Design review: a minibinder for Cyanothece D-aminoacyl-tRNA deacylase

Target, D-aminoacyl-tRNA deacylase from Cyanothece sp.: MRVVIQRVKASRVEVDGEVIGTIGRGLNLLVGISRTDTIAEVEWMVRKCLDLRLFPDEKGSLALSVQEMGAELLVVSQFTLYGDGRKGRRPSFDRAAGGEQAQTLYDRFVAGLRQSGLRVETGQFGAMMEVFILNDGPVTLLLEREAPLEQEDNRDD

Starting design, a 65-residue minibinder: RFSDDLLELLREAHEIAKKEGRPTSVYIVRPNGELAPFANFLPGMTDEEFEAYLAKLKAEYEALR

Predicted structure:
């Protein structure tokens, strides 16, 4: 599971020019689901997004989480986070989960974030979306959590 | 389409740049996942310059759709 976290003063997601999700201060989360992801990866990522200290305290140090700030979350699915440009000129998306699997785990991720009590806004899964991001900082992070390997190098040797 | 909500976001960015005395940027994530600069507001930009810049952004954005 991959999540790009961006700290924002405001963020909006649009489909066909219509705003379908909007937040003020908080985090914009671009979410990619891999074929090997399980509920375990989703639960780890929920906790990580809520607990990371990305907001400054009174001294300017990054000391506060989004949950401690009482800030907001915009969650947008982005399968292209699993784009692989290592072979040829055309990116591969072979690691990305199929639509139904991806939507199920994405919905679990959103539900997990909503259990925090924070305002959680979403895009429309699978839609052609545009996200407008008013940066705060900037602060941008990539988080990745993959299911434990059964030694992939050993599997089909 | 250049919505009223987008106009409000861009106006907010302009006011923040003036208030904080430093540039404020808006980024776009396109449907293909591309993250790109959309707008940048300098703290010295007048409201007249802002309205002209908005008109330019609207024309460019609508031309790409």
């Amino acid at each position: 599971m991959r999540v790009v976290i961006q700290r924002v003063k405001a963020s909006r997601v649009e489909v066909d020019g219509e705003v379908i999700g909007t937040i003020g201060r908080g985090l914009n989360l671009l979410v990619g689901i891999s074929r090997t992801d399980t509920i375990a990866e989703v639960e780890w990522m929920v906790r990580k997004c809520l607990d990371l200290r990305l907001f400054p305290d009174e001294k300017g140090s990054l000391a506060l989480s989004v949950q401690e700030m009482g800030a907001e979350l915009l969650v947008v699915s982005q399968f292209t986070l699993y784009g692989d440009g290592r072979k040829g000129r055309r990116p591969s998306f072979d690691r990305a989960a199929g639509g139904e699997q991806a939507q199920t785990l994405y919905d679990r991720f959103v539900a997990g974030l909503r259990q925090s009590g924070l305002r959680v806004e979403t895009g429309q899964f699978g839609a052609m979306m545009e996200v407008f991001i008013l940066n705060d900082g900037p602060v941008t992070l990539l988080l990745e959590r993959e299911a434990p390997l059964e030694q992939e190098d050993n599997r089909d040797d | 389409r250049f919505s009223d909500d987008l106009l409000e976001l861009l106006r907010e960015a302009h006011e923040i740049a003036k208030k904080e005395g430093r540039p404020t940027s808006v980024y776009i994530v396109r449907p293909n996942g591309e993250l790109a600069p959309f707008a940048n507001f300098l703290p010295g930009m007048t409201d007249e310059e802002f309205e002209a810049y908005l008109a330019k952004l609207k024309a460019e954005y609508e031309a790409l759709r």

The site centers on an exposed target strand running from M129 to N135. The binder's first strand pairs with it, through backbone hydrogen bonds from binder S25, Y27 and V29 to target N135, I133 and V131. The binder's first helix covers target F132 and L134 and reaches a neighboring strand bearing K9, R12 and E14, while its second helix meets target E130.

All structures and outcomes here are computed, with each change judged from a predicted interface rather than a measurement. Changes always refer to binder residues, and each variant is compared with the working design, the best one up to that point.

Variant 1. A13G, in the first helix, outperforms the starting design in silico. The alanine methyl group rests against target L134, whereas glycine only grazes it, and binder I28 also loses contact with target E130. Removing the methyl may let the helix settle more comfortably over L134, though the contacts show no gain that would explain the result. G13 is carried forward.

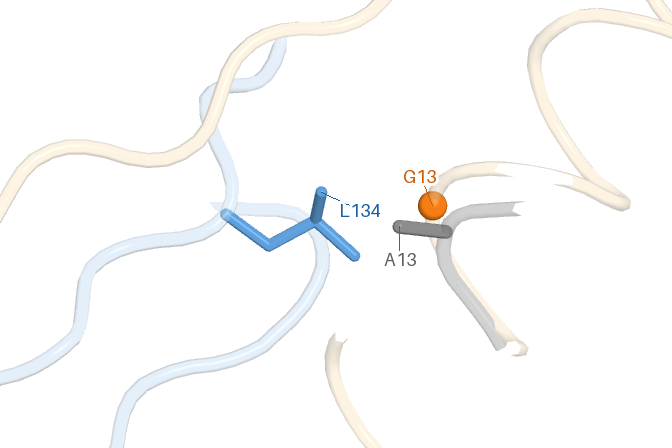
A13G beside target L134, with the old side chain in gray, the new residue in orange and the target in blue. Only one of the repeated predictions is pictured each time, with dashes for its possible hydrogen bonds; a bond that most other predictions lack is treated as absent in the text.

Variant 2. V29K, in the first strand, is predicted to bind far worse. Valine lies against target L30 and V131, and its backbone hydrogen-bonds to V131. With lysine, the binder has no reliable predicted placement, so there are no new contacts to read. The likely problem is a long, charged side chain in a spot suited to a compact, nonpolar one. V29 stays.

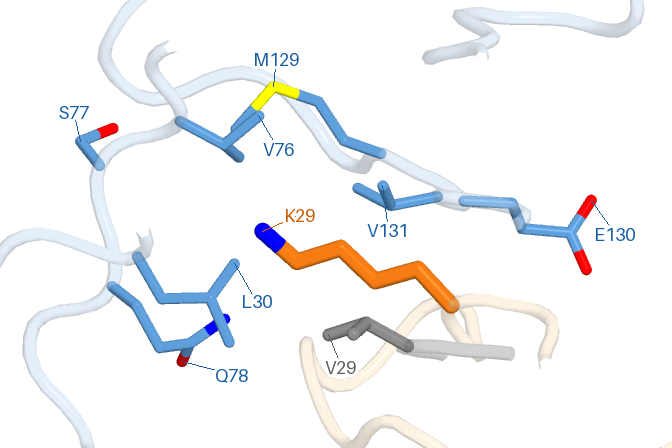
V29K laid onto the earlier design's pose, among target L30, Q78, M129, E130 and V131.

Variant 3. N32A, in the loop after the first strand, underperforms by a wide margin in silico. Asparagine and alanine both make only marginal contact with target T80, and binder R30 gains a salt bridge to target E130, so the contacts do not account for the drop. Asparagine often stabilizes tight turns, and it may be shaping the binder here. N32 is retained.

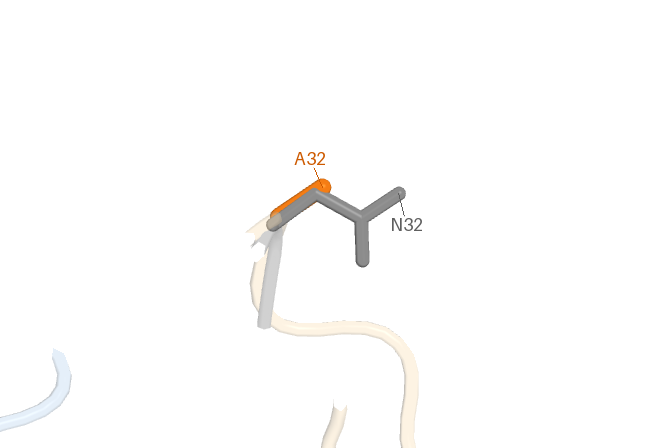
N32A, with no target residue near enough to be drawn.

Variant 4. With Y27D, in the first strand, the binder is predicted to bind better. Tyrosine leans on target N135, while aspartate hydrogen-bonds to both N135 and Q6 and keeps the backbone bond to I133. A short carboxylate is a natural partner for these amide side chains, which probably explains the gain. It comes even though binder F38 and Y61 leave target F132, binder R65 loses its salt bridge to target E130, and binder D5 and R22 sit near like charges on target E14 and K9. D27 joins G13 in the working design.

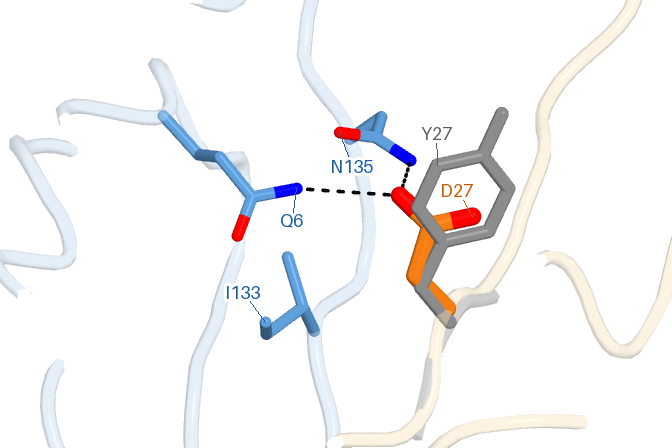
Y27D with target Q6, I133 and N135.

Variant 5. L6I in the first helix and L35I in the second strand together leave predicted binding about the same. Isoleucine 6 keeps leucine's contact with target F132 and adds R12 and V19, while position 35 shifts from target Q6 to L30. Binder F38 returns to F132 and binder N32 forms a backbone hydrogen bond to target T80, but binder E8 loses its salt bridge to target R12. The gains and losses may cancel, and neither change is kept.

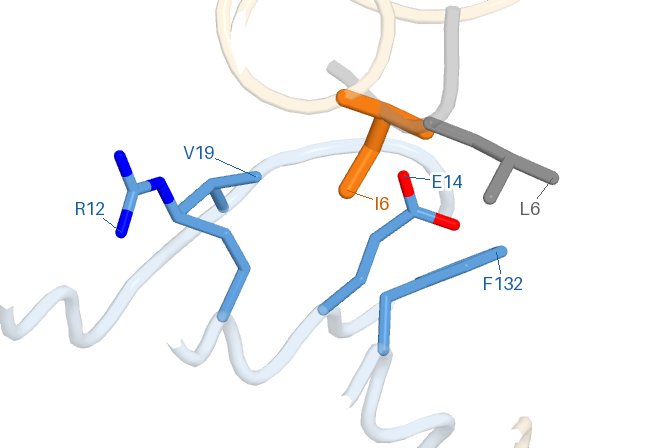
L6I with target R12, E14, V19 and F132.

Variant 6. L9F, in the first helix, makes no real difference in silico. Leucine already touches target A10, F132 and L134, and the larger ring extends this to S11, R12 and I133. Nearby, however, binder S3 loses its hydrogen bond to target E14 and binder D5 leaves target V19. The ring seems to buy its extra surface at the expense of the helix's first turn. L9 stays.

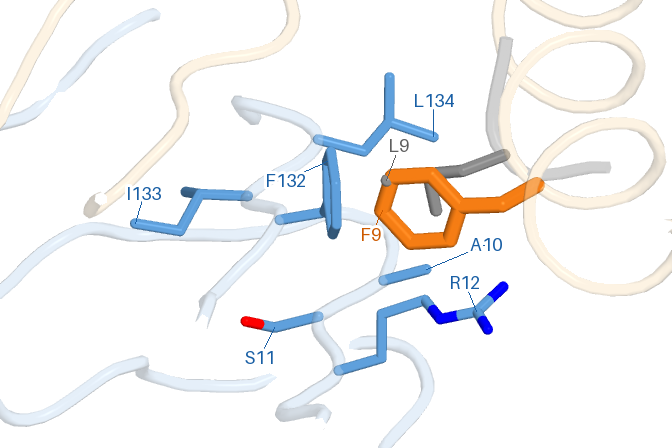
L9F with target A10, S11, R12, F132, I133 and L134.

Variant 7. Combining L9F with I28L, in the first strand, roughly matches the working design in silico. F9 makes the same broad contact as before, again with the loss of the links from binder S3 and D5. Leucine 28 keeps isoleucine's contact with target F132 and also reaches E130, while binder F38 and Y61 both meet F132. This patch appears to tolerate different nonpolar shapes without rewarding the added contact. The pair is set aside.

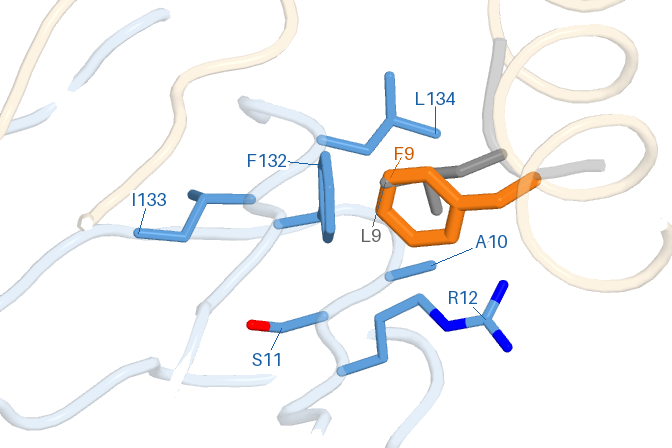
L9F, in the variant that also carries I28L, with target A10, S11, R12, F132, I133 and L134.

Variant 8. L6I together with R30K, in the first strand, is predicted to bind about as well as the working design. I6 touches target R12 and E14 as well as F132, and binder F38 and Y61 close on F132. The shorter lysine gives up arginine's salt bridge to target E130 and only brushes M129, and binder E8 loses its salt bridge to target R12. The changes could be offsetting each other or could each matter little. Neither is adopted.

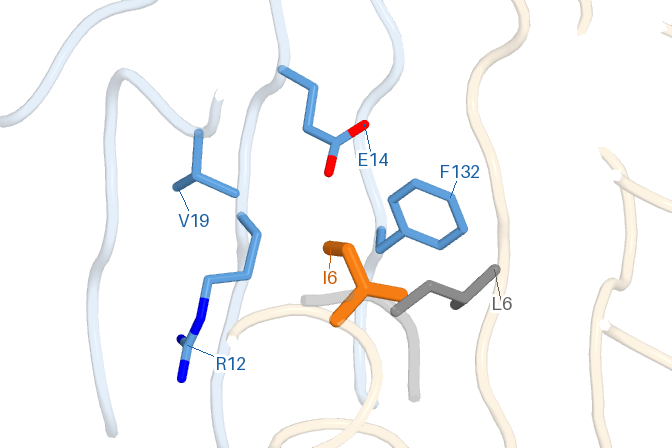
L6I, in the variant that also carries R30K, with target R12, E14, V19 and F132.

Variant 9. E20W, in the first helix, heavily underperforms in silico. Glutamate forms a salt bridge with target K9, whereas tryptophan finds no consistent partner on the target. Binder Y61 regains target F132 and binder R22 no longer sits near K9, but neither compensates. The result suggests that this lysine needs an opposite charge, which an aromatic ring cannot supply. E20 remains.

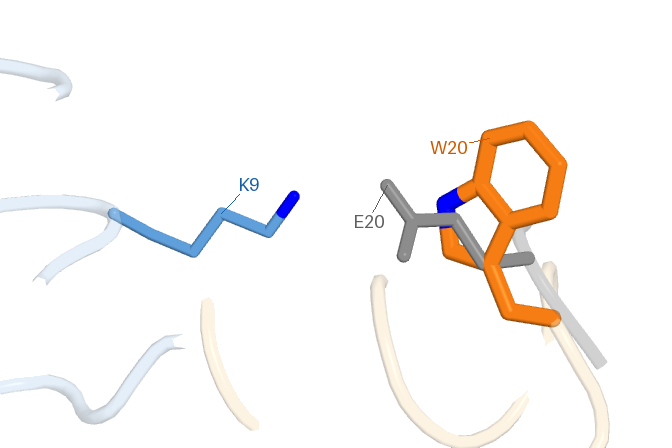
E20W beside target K9.

Variant 10. R30K on its own leaves predicted binding essentially unchanged. The salt bridge to target E130 again gives way to a glancing contact with M129, and nothing else shifts. This ion pair therefore appears dispensable, in contrast to the one at target K9, so salt bridges are best judged individually. The working design keeps R30.

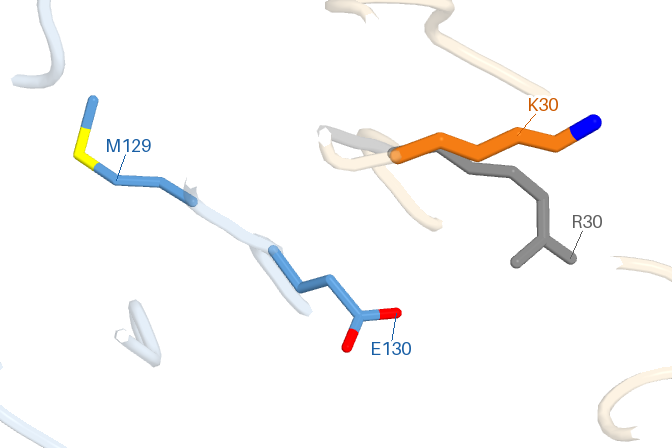
R30K with target M129 and E130.

Variant 11. D5W, early in the first helix, is predicted to bind worse. Aspartate touches target V19 and sits near the like charge of E14. Tryptophan removes that pairing, keeps V19 and adds R12, so the contacts alone would suggest an improvement. The ring may be too bulky here, or the helix may miss an acidic residue, which tends to stabilize a first turn. D5 is kept.

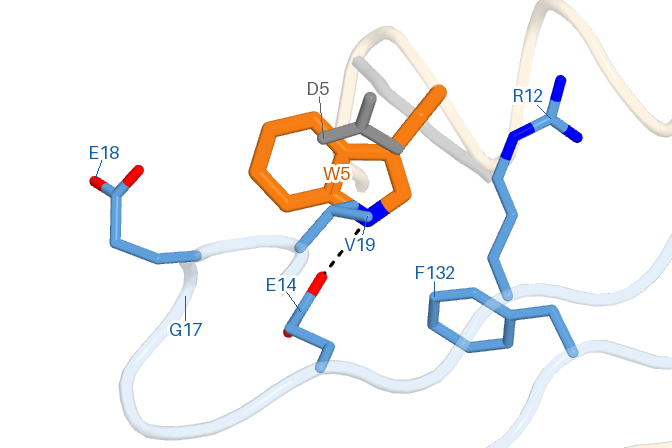
D5W with target R12, E14, G17, E18, V19 and F132.

Variant 12. G33T, at the start of the second strand, underperforms the working design in silico. Both residues only skim target Q78 and T80, so the contacts offer no explanation. Glycine can adopt backbone angles that a β-branched residue resists, and together with N32A this hints that the turn's own geometry matters. G33 stays.

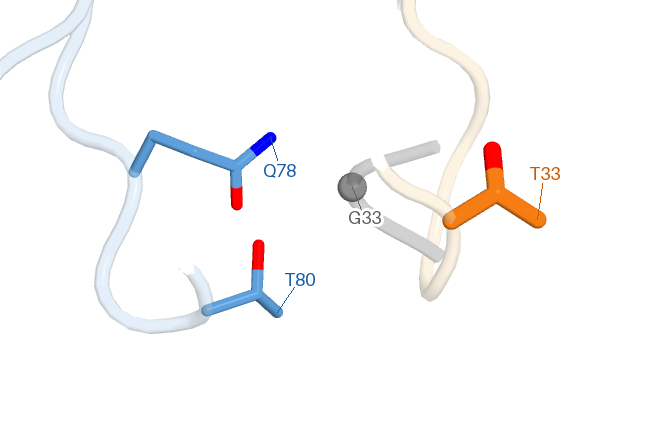
G33T near target Q78 and T80.

Variant 13. Making E20M in the first helix and D27E in the first strand gives a design predicted to bind much worse. Methionine forfeits the salt bridge to target K9 and makes no lasting contact in its place. Glutamate 27 preserves aspartate's hydrogen bonds to target Q6 and N135 and its backbone bond to I133. Losing the K9 partner would fit the result for E20W, but the two changes are not separated, and the longer side chain at 27 could also carry a cost. Both are discarded.

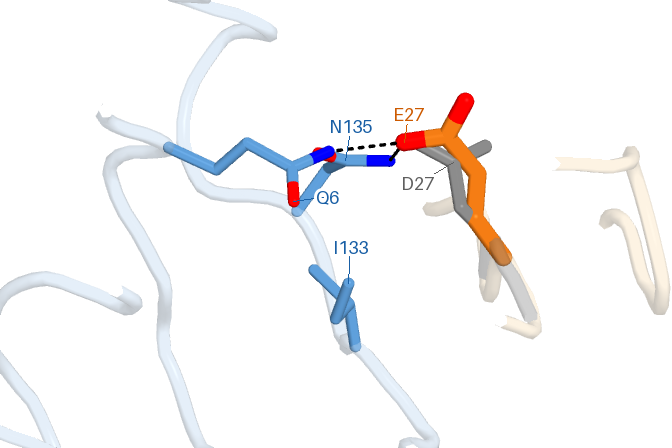
D27E with target Q6, I133 and N135.

Variant 14. F2L, in the N-terminal loop, and L6I, in the first helix, together outperform the working design in silico. Phenylalanine 2 has no stable contact with the target, but leucine reaches F132. I6 again touches target R12, E14 and F132, and binder F38 and Y61 return to F132, although binder E8 loses its salt bridge to R12. Fuller enclosure of the F132 ring is a plausible reason for the gain. L6I brings no benefit in its earlier pairings, but neither change is tested alone, so the credit belongs to the pair. Both are carried forward.

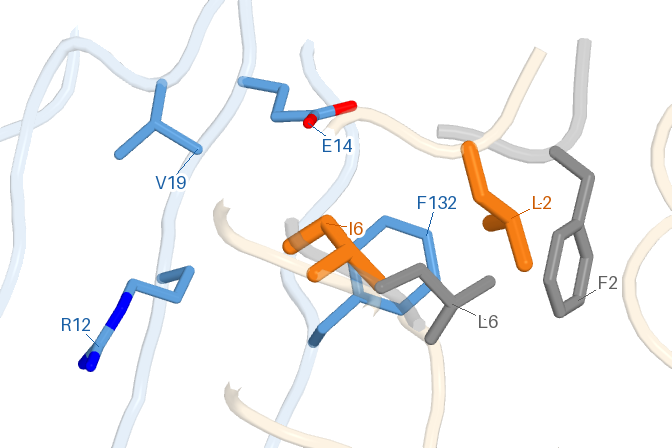
F2L and L6I with target R12, E14, V19 and F132.

Variant 15. For L2G, in the N-terminal loop, the prediction is far worse binding. Glycine gives up leucine's contact with target F132 and instead forms a backbone hydrogen bond with G17. Binder S3 loses its bond to target E14, and binder I6 pulls away from R12 and E14. Leucine probably anchors this end of the chain, a role that new contacts from binder I28 and R30 to target E130 do not replace. L2 is retained.

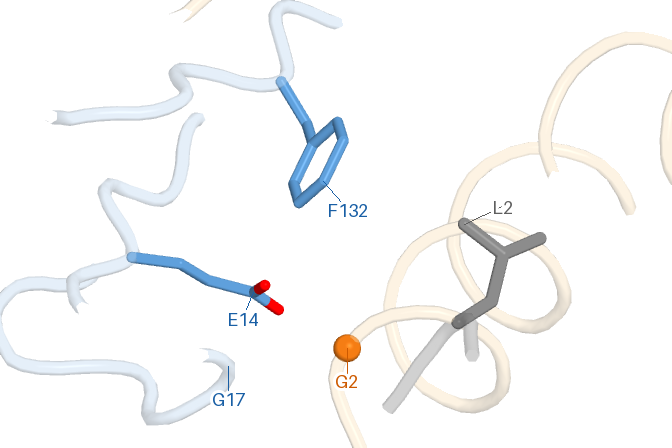
L2G with target E14, G17 and F132.

Variant 16. E12Q, in the first helix, performs on a par with the working design in silico. Glutamate and glutamine both lie against target L134, though binder L9 loses its contact with target F132. The two side chains are similar in size, so shape seems to count for more than charge here. E12 stays.

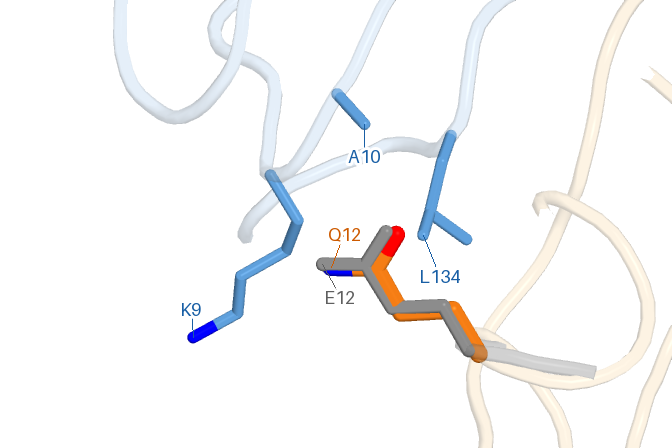
E12Q with target K9, A10 and L134.

The best design is variant 14, which carries F2L, L6I, A13G and Y27D. Its modelled interface is confident, and it is predicted to bind far better than the starting design.

Final design: RLSDDILELLREGHEIAKKEGRPTSVDIVRPNGELAPFANFLPGMTDEEFEAYLAKLKAEYEALR

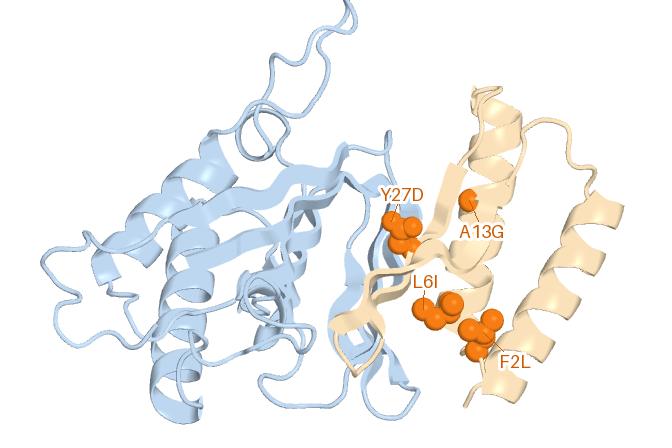
The final complex, with the target in pale blue, the binder in pale orange and the side chains that differ from the start as orange spheres.

For this target, the predictions favor a binder strand paired with target V131, I133 and N135 through binder positions 29, 27 and 25. Position 29 suits a compact nonpolar residue, valine, against target L30 and V131, while position 27 suits aspartate, hydrogen-bonded to target Q6 and N135. They also favor a nonpolar enclosure for target F132, supplied by binder L2, I6, L9, I28, F38 and Y61, along with glycine at 13 near target L134 and glutamate at 20 opposite target K9.

The predictions argue against lysine at 29, losing the acid at 20, removing the side chain at 2, tryptophan at 5 and disturbing the binder's N32–G33 turn. There is more latitude at binder positions 9, 12, 28 and 30, where the conservative changes tried neither help nor hurt predicted binding, even when they add contacts.